The target is a SurA-like protein from Thermomonospora: MFRTAVKTALAAGAAALALTACQPMKMGAAVIIGDERITTASLDRDVRDWSEQFRASPEANMKRTGSNAPQQQRLPMDAVSDSEMRDALTRIVRIRVSDQVAREEKINVVPSQIDQLIAGLGGPREAESTTLALGLPTRYTRDVYRDLLIQQTLLRRHGHDGVPGSPAANQAQLRAVAVYTDAARRLSVKINPRYGSFDARQLMVGPAEYRLSRGETGTGRPPGNVGG

The starting design is a 91-residue minibinder: SRRRAEAVAKIEEALEEIIERIRENFGEDISRAAQYLPKSDDILSAIDAFANSPFYEEYKDDPEFKKLLSLFFYYLIQLFFNRFDFFASSS

Modelled complex:
């Protein structure tokens, strides 16, 4: 009698651990960011619209394919790849984390500041082509420029002097990174595993296979170019 | 972090090349005005001052100036996003 009861209790414990992984995977979710759910359909639409708008924008193409672009990929944009899906998701998550930082740090970016920045940087058409070159559809244009203003305001509050590599700039960056990583942790960002895994320290969606396939033989991450 | 530092350095190289092309085609005054934008701690004030400068007003409708400035602003925005280094503790 006692042998059967002990074996049953151990099996029940293992089954309970397997059930806790299902909530972020509710049908149709690409990511959950705090109380916000972004659906797989919405993310698919964003990346398809980006591809269409990018191909239709000579200005965005010039920005990506310009001879002096240091990290620019000169890939044909005929089809959406998994890496472009992850890159778009990464940018959207970063925008939402910036919005949370603004709430927590009481940074108030008003619409007229976004308008001023867009106007000063060449106007709405220029801002849209920049947004496309960054990998997002034009409906994200104001979000991109708001994110920039939040980041700059936070860095300035922490004493950033505008000079790359200065002691003041380095200190401001360290403090701002802590603020951003704390905000991302409080949002409890959860992604659909089909897109990869979220790294809260880098605020980045990376390929999921790195952790599971590497733990047995090594810990290194490949740069992510094979099969891609 | 080394790959990120190389990426930032290449963005800075691209900005310097564009500033040099502005200097060669449009002169020292507008080139010098553009040169200070990457070093600003207040982008709204800096952009407003640049856009209201007499140097900008002289060239704002020139097609080649508009093209160079479009590339310059794109790399400027990339620089500002990339100076936010989430790996700064290791660098």
């Amino acid at each position: 009698m006692f042998r059967t009861a002990v074996k049953t209790a151990l099996a029940a414990g293992a089954a309970a651990l397997a059930l806790t992984a299902c909530q972020p995977m509710k049908m149709g979710a690409a990511v959950i960011i705090g109380d916000e759910r972004i659906t797989t359909a919405s993310l698919d639409r964003d990346v398809r619209d980006w591809s269409e708008q990018f191909r239709a924008s000579p200005e965005a193409n010039m920005k990506r394919t310009g001879s002096n672009a240091p990290q620019q990929q000169r890939l044909p944009m005929d089809a959406v790849s998994d890496s472009e899906m992850r890159d778009a998701l990464t940018r959207i998550v970063r925008i939402r984390v910036s919005d949370q930082v603004a709430r927590e740090e009481k940074i108030n970016v008003v619409p007229s500041q976004i308008d001023q920045l867009i106007a000063g940087l060449g106007g709405p058409r220029e801002a849209e082509s920049t947004t496309l070159a960054l990998g997002l559809p034009t409906r994200y244009t104001r979000d991109v420029y708001r994110d920039l203003l939040i980041q700059q305001t936070l860095l300035r509050r922490h004493g950033h002097d505008g000079v790359p590599g200065s002691p003041a700039a380095n200190q401001a960056q360290l403090r701002a990174v802590a603020v951003y990583t704390d905000a991302a942790r409080r949002l409890s960002v959860k992604i659909n595993p089909r897109y990869g895994s979220f790294d809260a320290r880098q605020l980045m969606v990376g390929p999921a296979e790195y952790r599971l396939s590497r733990g047995e033989t090594g810990t290194g991450r490949p740069p992510g170019n094979v099969g891609g | 972090s080394r790959r990120r530092a190389e990426a930032v350095a290449k963005i800075e190289e691209a900005l310097e090349e564009i500033i040099e092309r502005i200097r060669e085609n449009f002169g020292e005054d507008i080139s010098r005005a553009a040169q200070y934008l990457p070093k600003s701690d207040d982008i709204l004030s800096a952009i407003d001052a640049f856009a209201n400068s007499p140097f900008y007003e002289e060239y704002k409708d020139d097609p080649e100036f508009k093209k160079l400035l479009s590339l310059f602003f794109y790399y400027l925005i990339q620089l500002f996003f990339n100076r936010f280094d989430f790996f700064a503790s290791s660098s």

The site is mostly helical. The binder's helix 3 lies against the target's Leu117 and Leu121, and the loop before it reaches Arg156 and Asp161. Binder helix 5 runs from the target's Met62, past Leu134 and Leu148, to Tyr180 and Leu203. All structures are computed, and every statement about binding is a prediction drawn from a modelled interface.

Each mutant is compared with the template, the best design so far. Substituted residues always belong to the binder, and the partners they touch belong to the target.

We begin with D42E/Y74F/F87W. Asp42 forms a salt bridge with Arg156, Tyr74 rests against Lys63, Ala133 and Leu134, and Phe87 touches Gln202. Predicted binding is greatly reduced. No reliable complex emerges, so we cannot separate the effects of the longer acid, the missing hydroxyl and the larger ring.

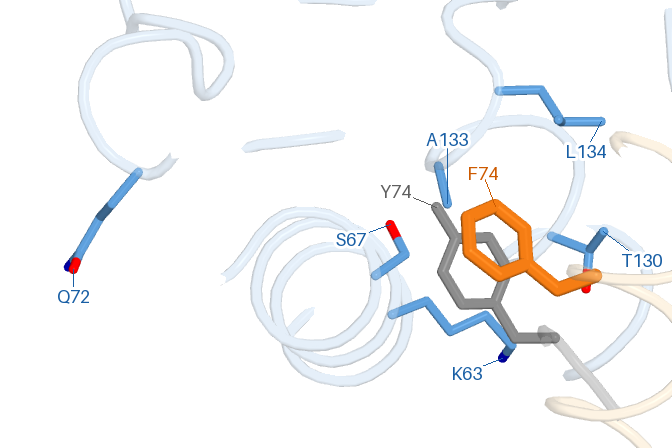
Y74F near Lys63, Ala133 and Leu134, with the old side chain gray, the new one orange and target residues blue. Throughout, dashed lines are the polar contacts of just the one model drawn; the text follows the consensus of the predictions, so the two can differ.

F73V/F80Y/F81T alters three rings on helix 5. Phe73 contacts Leu121, Phe80 contacts Leu148, and Phe81 covers Val144, Asp147, Leu148 and Gln151. The mutant ranks far worse. The binder shifts, and although Val73 and Tyr80 find extra partners, Thr81 offers only a hydrogen bond to Arg91. That is probably poor compensation for the surface a ring covers.

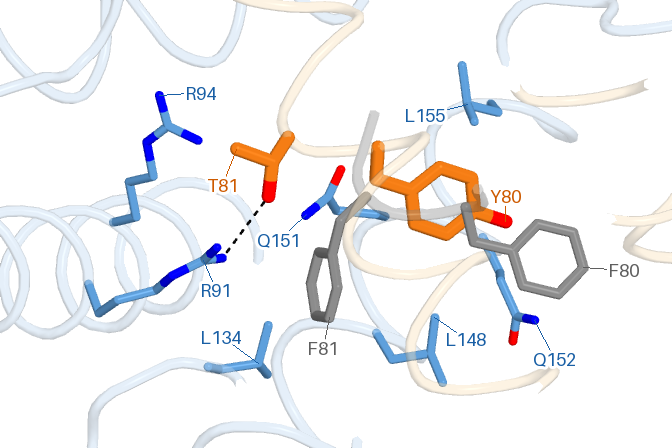
F81T and F80Y with Arg91, Leu148, Gln151 and Gln152.

F73Y/F81D/R83M revisits two of those rings and replaces Arg83, which touches His160 and has a backbone hydrogen bond with Gln173. The modelled interaction gets much weaker. Tyr73 spreads across Leu117, Leu121 and Leu148, Met83 meets Gln173 and Val177, and Asp81 pairs with Arg91 and Arg94. However, the binder moves and its Asp42 loses Arg156. New salt bridges apparently cannot replace the original packing.

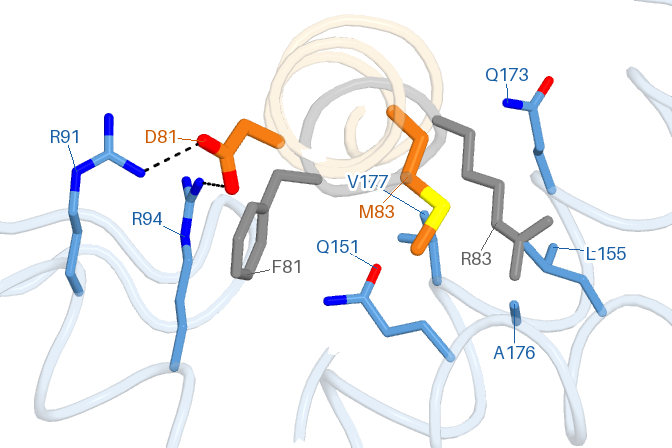
F81D and R83M near Arg91, Arg94 and Gln173, with the old binder laid onto the new pose.

In E17N/Q78F, Glu17 has no stable partner and Gln78 just grazes Leu134. Predicted affinity is much lower. Phe78 does settle on Leu134, while Asn17 stays free, but the binder's residues 42 to 44 lose contacts as the pose changes. The added bulk may lever the binder out of position.

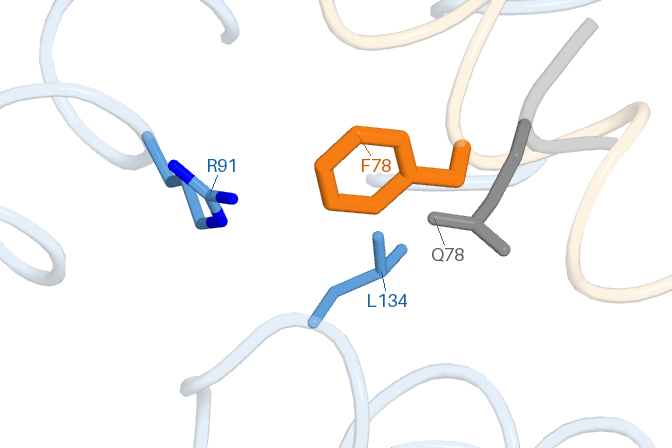
Q78F beside Arg91 and Leu134.

Next is I43Q/F81Q. Ile43 sits against Leu117 and Gln152, with a backbone hydrogen bond to the latter, and Phe81 covers the patch around Leu148. The pair is predicted to be severely damaging. In a displaced pose, Gln43 has no lasting contact and Gln81 only brushes Arg91 and Arg94. Polar amides seem ill suited to these largely nonpolar surfaces.

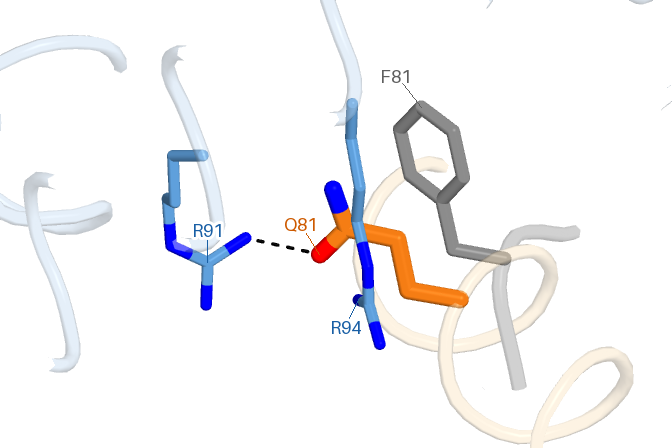
F81Q near Arg91 and Arg94, with the old binder laid onto the new pose.

K39G/D41Q/F86L changes both the loop and helix 5. Lys39 skims residues 161 to 163 of the target, Asp41 touches Asp161, and Phe86 lies among Arg94, Tyr180, Gln202 and Leu203. This mutant ranks far below the template. Gly39 gains a backbone hydrogen bond with His160 and Gln41 keeps Asp161, but the binder shifts and Leu86 disengages. Lost packing and a more flexible loop could both contribute.

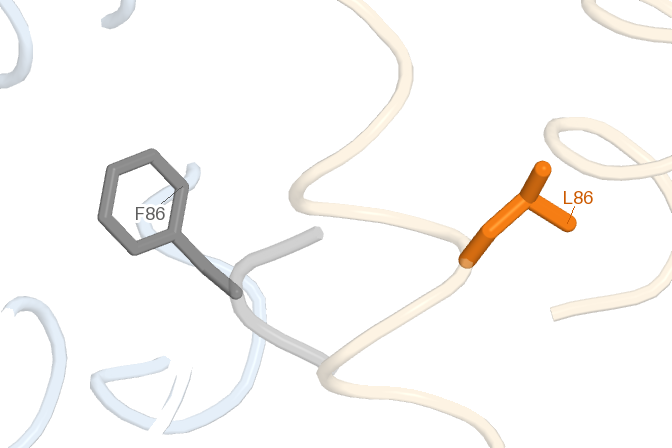
F86L, with the old binder laid onto the new pose and no target residue close enough to draw.

D42E/Y74L returns to the acid that pairs with Arg156 and the tyrosine beside Lys63, Ala133 and Leu134. Predicted binding falls sharply, and again no dependable pose is found. Both mutants containing D42E also remove Tyr74, so either position could be responsible.

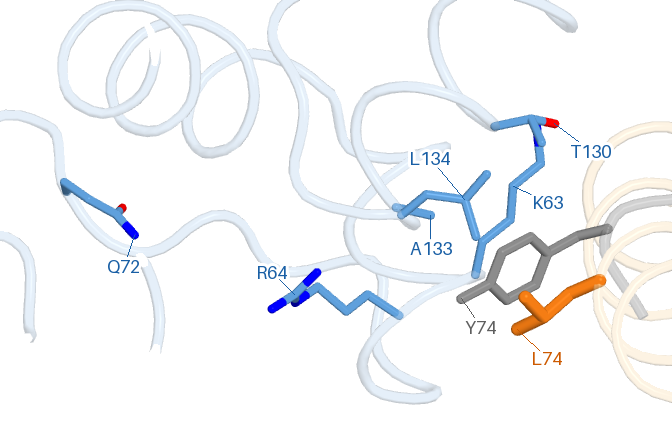
Y74L among Lys63, Thr130, Ala133 and Leu134.

R3E/D41Q reverses a charge on helix 1, where Arg3 has no regular partner, and neutralizes the aspartate beside Asp161. The modelled interaction gets weaker. Glu3 remains free, Gln41 adds a hydrogen bond to the Asp161 backbone, and the binder's Phe87 leaves Gln202. These contacts offer no clear explanation.

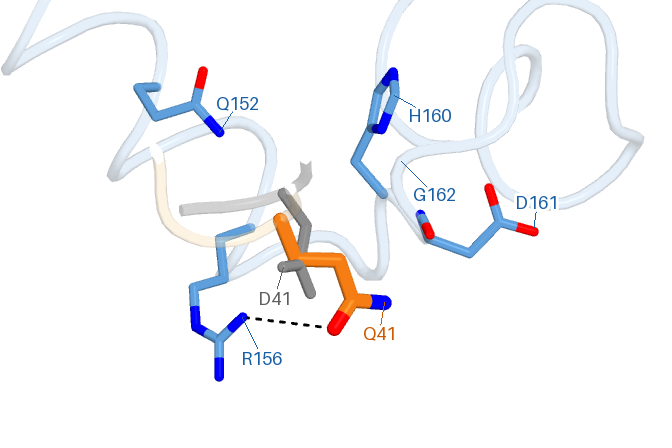
D41Q with Arg156, His160, Asp161 and Gly162.

I43L/F86L puts leucine in place of the isoleucine on Leu117 and Gln152 and of the ring near Tyr180. Predicted affinity is lower. Leu43 keeps Leu117 but trades Gln152, hydrogen bond included, for Leu148. Leu86 touches Val177, Tyr180 and Leu203 but misses Arg94 and Gln202. Both positions stay hydrophobic, which suggests that shape matters too.

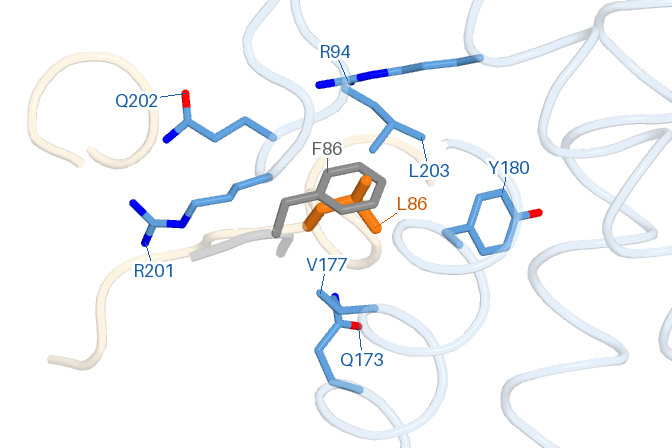
F86L near Arg94, Val177, Tyr180 and Leu203.

In K10E/F87A, Lys10 makes no consistent contact and Phe87 leans on Gln202. Predicted binding is improved, and this mutant becomes the template. Glu10 now reaches Pro70, while Ala87 scarcely meets Gln202. The ring at 87 appears dispensable, although the gain cannot be assigned to either substitution alone.

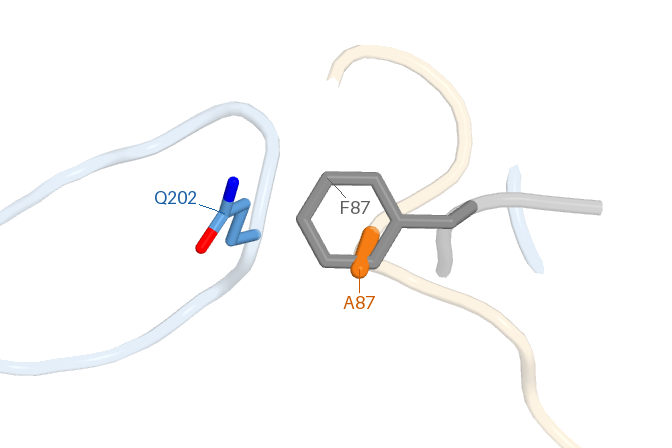
F87A beside Gln202.

On this new template comes S70G/F73Y/F86L. Ser70 hydrogen-bonds to Lys63 and Glu126, Phe73 touches Leu121, and Phe86 fills the region around Tyr180. The result ranks much worse. Tyr73 again reaches Leu117 and Leu148, but Gly70 loses the hydrogen bonds, Leu86 detaches and the binder slides. Glycine removes the hydroxyl and tends to destabilize helices, so it is one plausible cause.

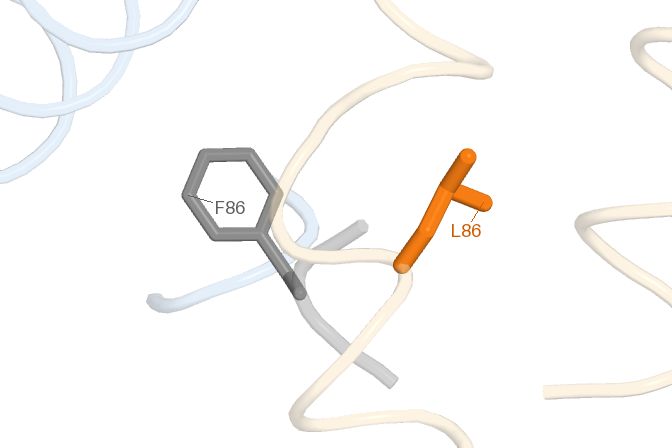
F86L, with the old binder laid onto the new pose and no target residue within drawing range.

L44M/I77F/F80I reshuffles hydrophobic side chains. Leu44 nestles among Gln113, Gln116, Leu117 and Leu149, Ile77 meets Leu121 and Tyr145, and Phe80 meets Leu148. The combination is predicted to be highly damaging. Phe77 adds Thr130, Val144 and Leu148, and Ile80 keeps its partner. Yet Met44 retains only Leu117, and the binder's Asp42 and Ile43 lose packing. A larger residue at 77 may come at the expense of helix 3.

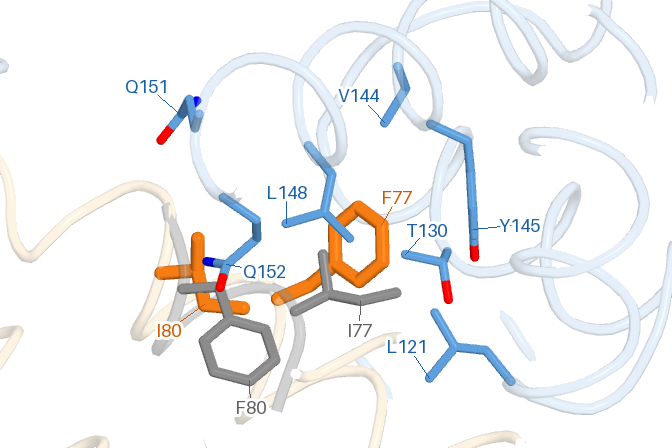
I77F and F80I with Leu121, Val144, Tyr145 and Leu148.

R21Q/A51N/A88L involves three peripheral positions. Arg21 grazes Ser67, and neither alanine has a steady partner. The modelled interaction gets stronger, and these substitutions are carried into the template. Gln21 only brushes Asn68, but Asn51 hydrogen-bonds to the Gly120 backbone and Leu88 packs against Val177, Gln202 and Leu203. The binder's Asp85 also gains a salt bridge with Arg94, while its Phe86 gives up Arg94 and Val177. Extending the edges of the interface probably helps, though no single substitution is isolated.

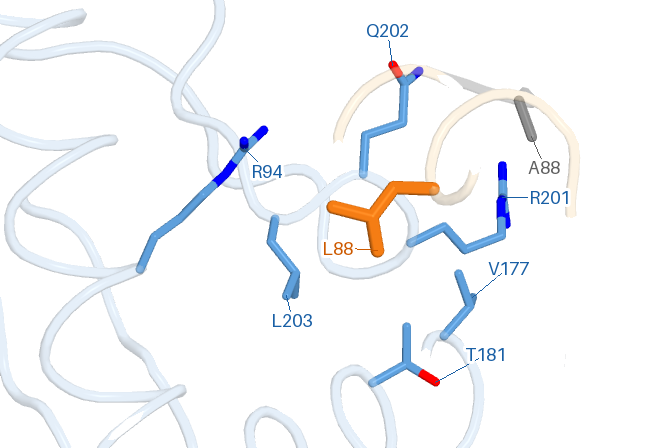
A88L near Val177, Gln202 and Leu203, with the old binder laid onto the new pose.

Now consider I47S/N51S/Y74E. Ile47 covers Gly120 and Leu121, and Asn51 bonds to Gly120. Tyr74 here contacts Lys63, Thr130, Ala133 and Leu134 and hydrogen-bonds to Gln73. Predicted affinity is far lower, with no trustworthy pose. A small polar residue and an acid are probably poor replacements for side chains that cover leucines.

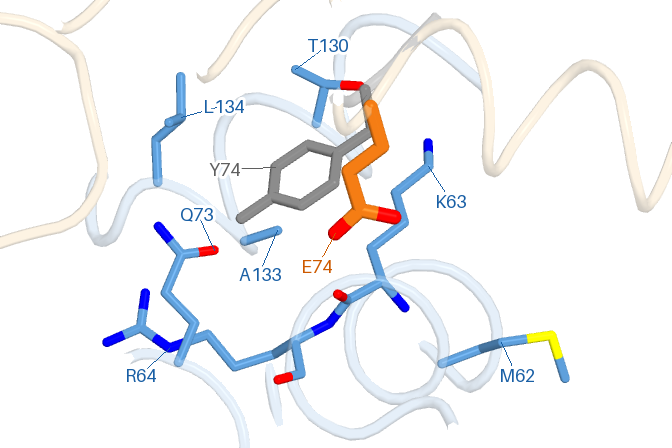
Y74E near Lys63, Gln73 and Leu134, with the mutant laid onto the template's pose.

E10K/I43K/I47R introduces three positive charges. Glu10 lightly touches Pro70, Gln71 and Gln72, while the isoleucines cover Leu117, Gln152, Gly120 and Leu121. The mutant ranks far worse. It docks differently, with neither lysine engaged and Arg47 merely grazing Gly120. Burying charges against the target's leucines would be costly, which may explain the move.

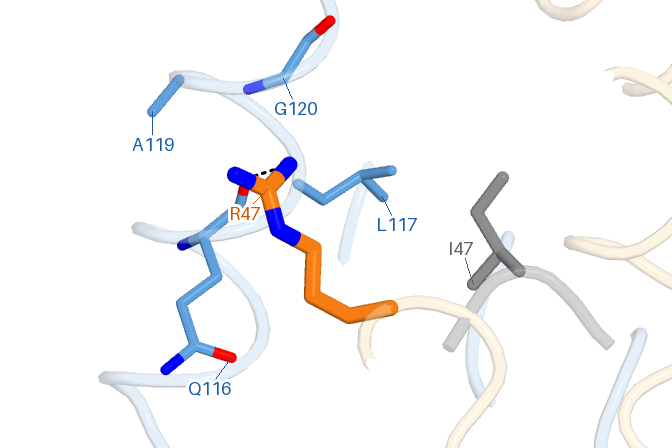
I47R near Leu117 and Gly120, with the old binder laid onto the new pose.

For D41Q/R83Y, note that Asp41 now touches Arg156 and Asp161, with a backbone hydrogen bond to Arg156, and Arg83 rests on Pro164. Predicted binding is strongly reduced. Gln41 keeps Asp161 and bonds backbone to backbone with Gly162, and Tyr83 reaches Asn170 and Gln173. The binder shifts, however, so its Ile43 loses Gln152 and its Leu88 loses Leu203. The new bonds seem to cost established contacts.

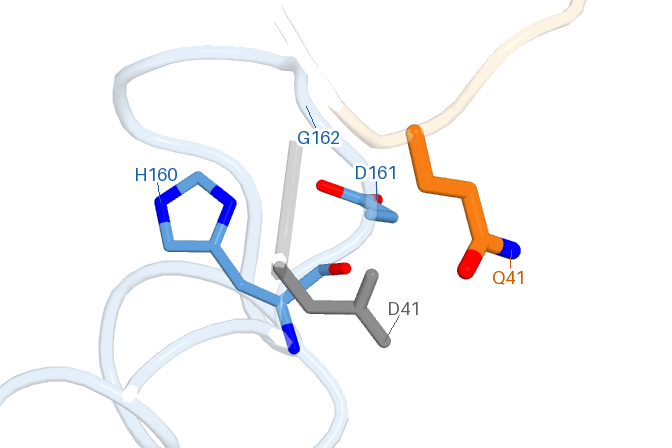
D41Q with His160, Asp161 and Gly162, with the old binder laid onto the new pose.

E12K/A14L changes helix 1, where Glu12 has no persistent contact and Ala14 lies at the fringe of Asn68. The modelled interaction is weakened. Lys12 stays free and Leu14 packs on Asn68, while the binder's Asp41 and Leu88 lose packing with Arg156 and Gln202, respectively. The local contacts do not explain these distant losses.

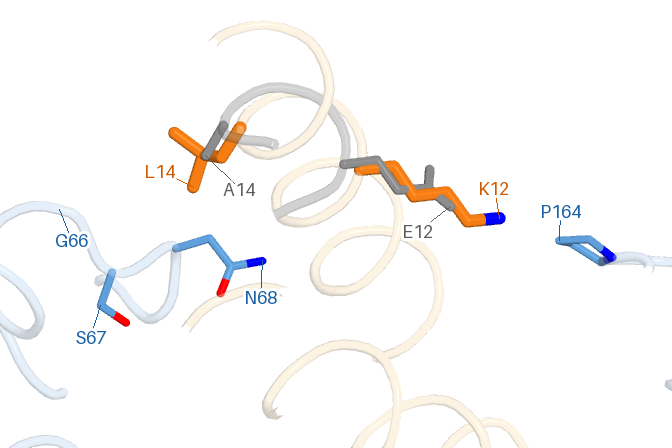
A14L and E12K with Ser67, Asn68 and Pro164.

The best design overall is the start plus K10E/R21Q/A51N/F87A/A88L. It ranks better than the start, and its interface is predicted with confidence: SRRRAEAVAEIEEALEEIIEQIRENFGEDISRAAQYLPKSDDILSAIDAFNNSPFYEEYKDDPEFKKLLSLFFYYLIQLFFNRFDFALSSS

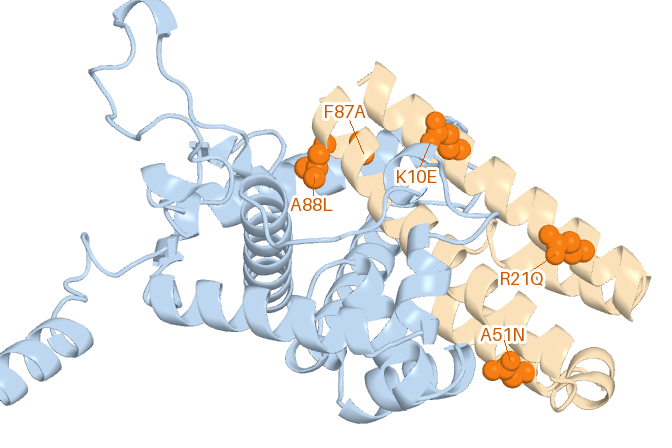
The final complex, with the target pale blue, the binder pale orange and the side chains that differ from the start as orange spheres.

What does this target want? The predictions favor a closely fitted hydrophobic center. On the binder's helix 3, Ile43, Leu44 and Ile47 supply branched aliphatic side chains for the surface around the target's Leu117 and Leu121. On helix 5, Phe73 and Ile77 meet Leu121, Tyr74 covers Ala133 and Leu134, Phe80 and Phe81 cover Leu148, and Phe84 reaches Tyr180. Every mutant changes several positions at once, so these individual preferences are inferences.

Around that center, the models favor keeping the binder's Asp41 and Asp42 by the target's Arg156, a hydroxyl at 70 for Glu126, and Asp85 for Arg94. At the edges, they favor an amide at 51 for the Gly120 backbone and a leucine at 88 for Val177 and Leu203, with alanine sufficient at 87.

The predictions disfavor polar or charged residues at binder positions 43, 47 and 81, replacement of Tyr74, and extra bulk at 77 or 78. Mutants containing D41Q or F86L also consistently rank worse, even though Phe86 has no steady contact in the final model. Above all, they argue against gaining a local contact at the price of displacing the rest of the binder.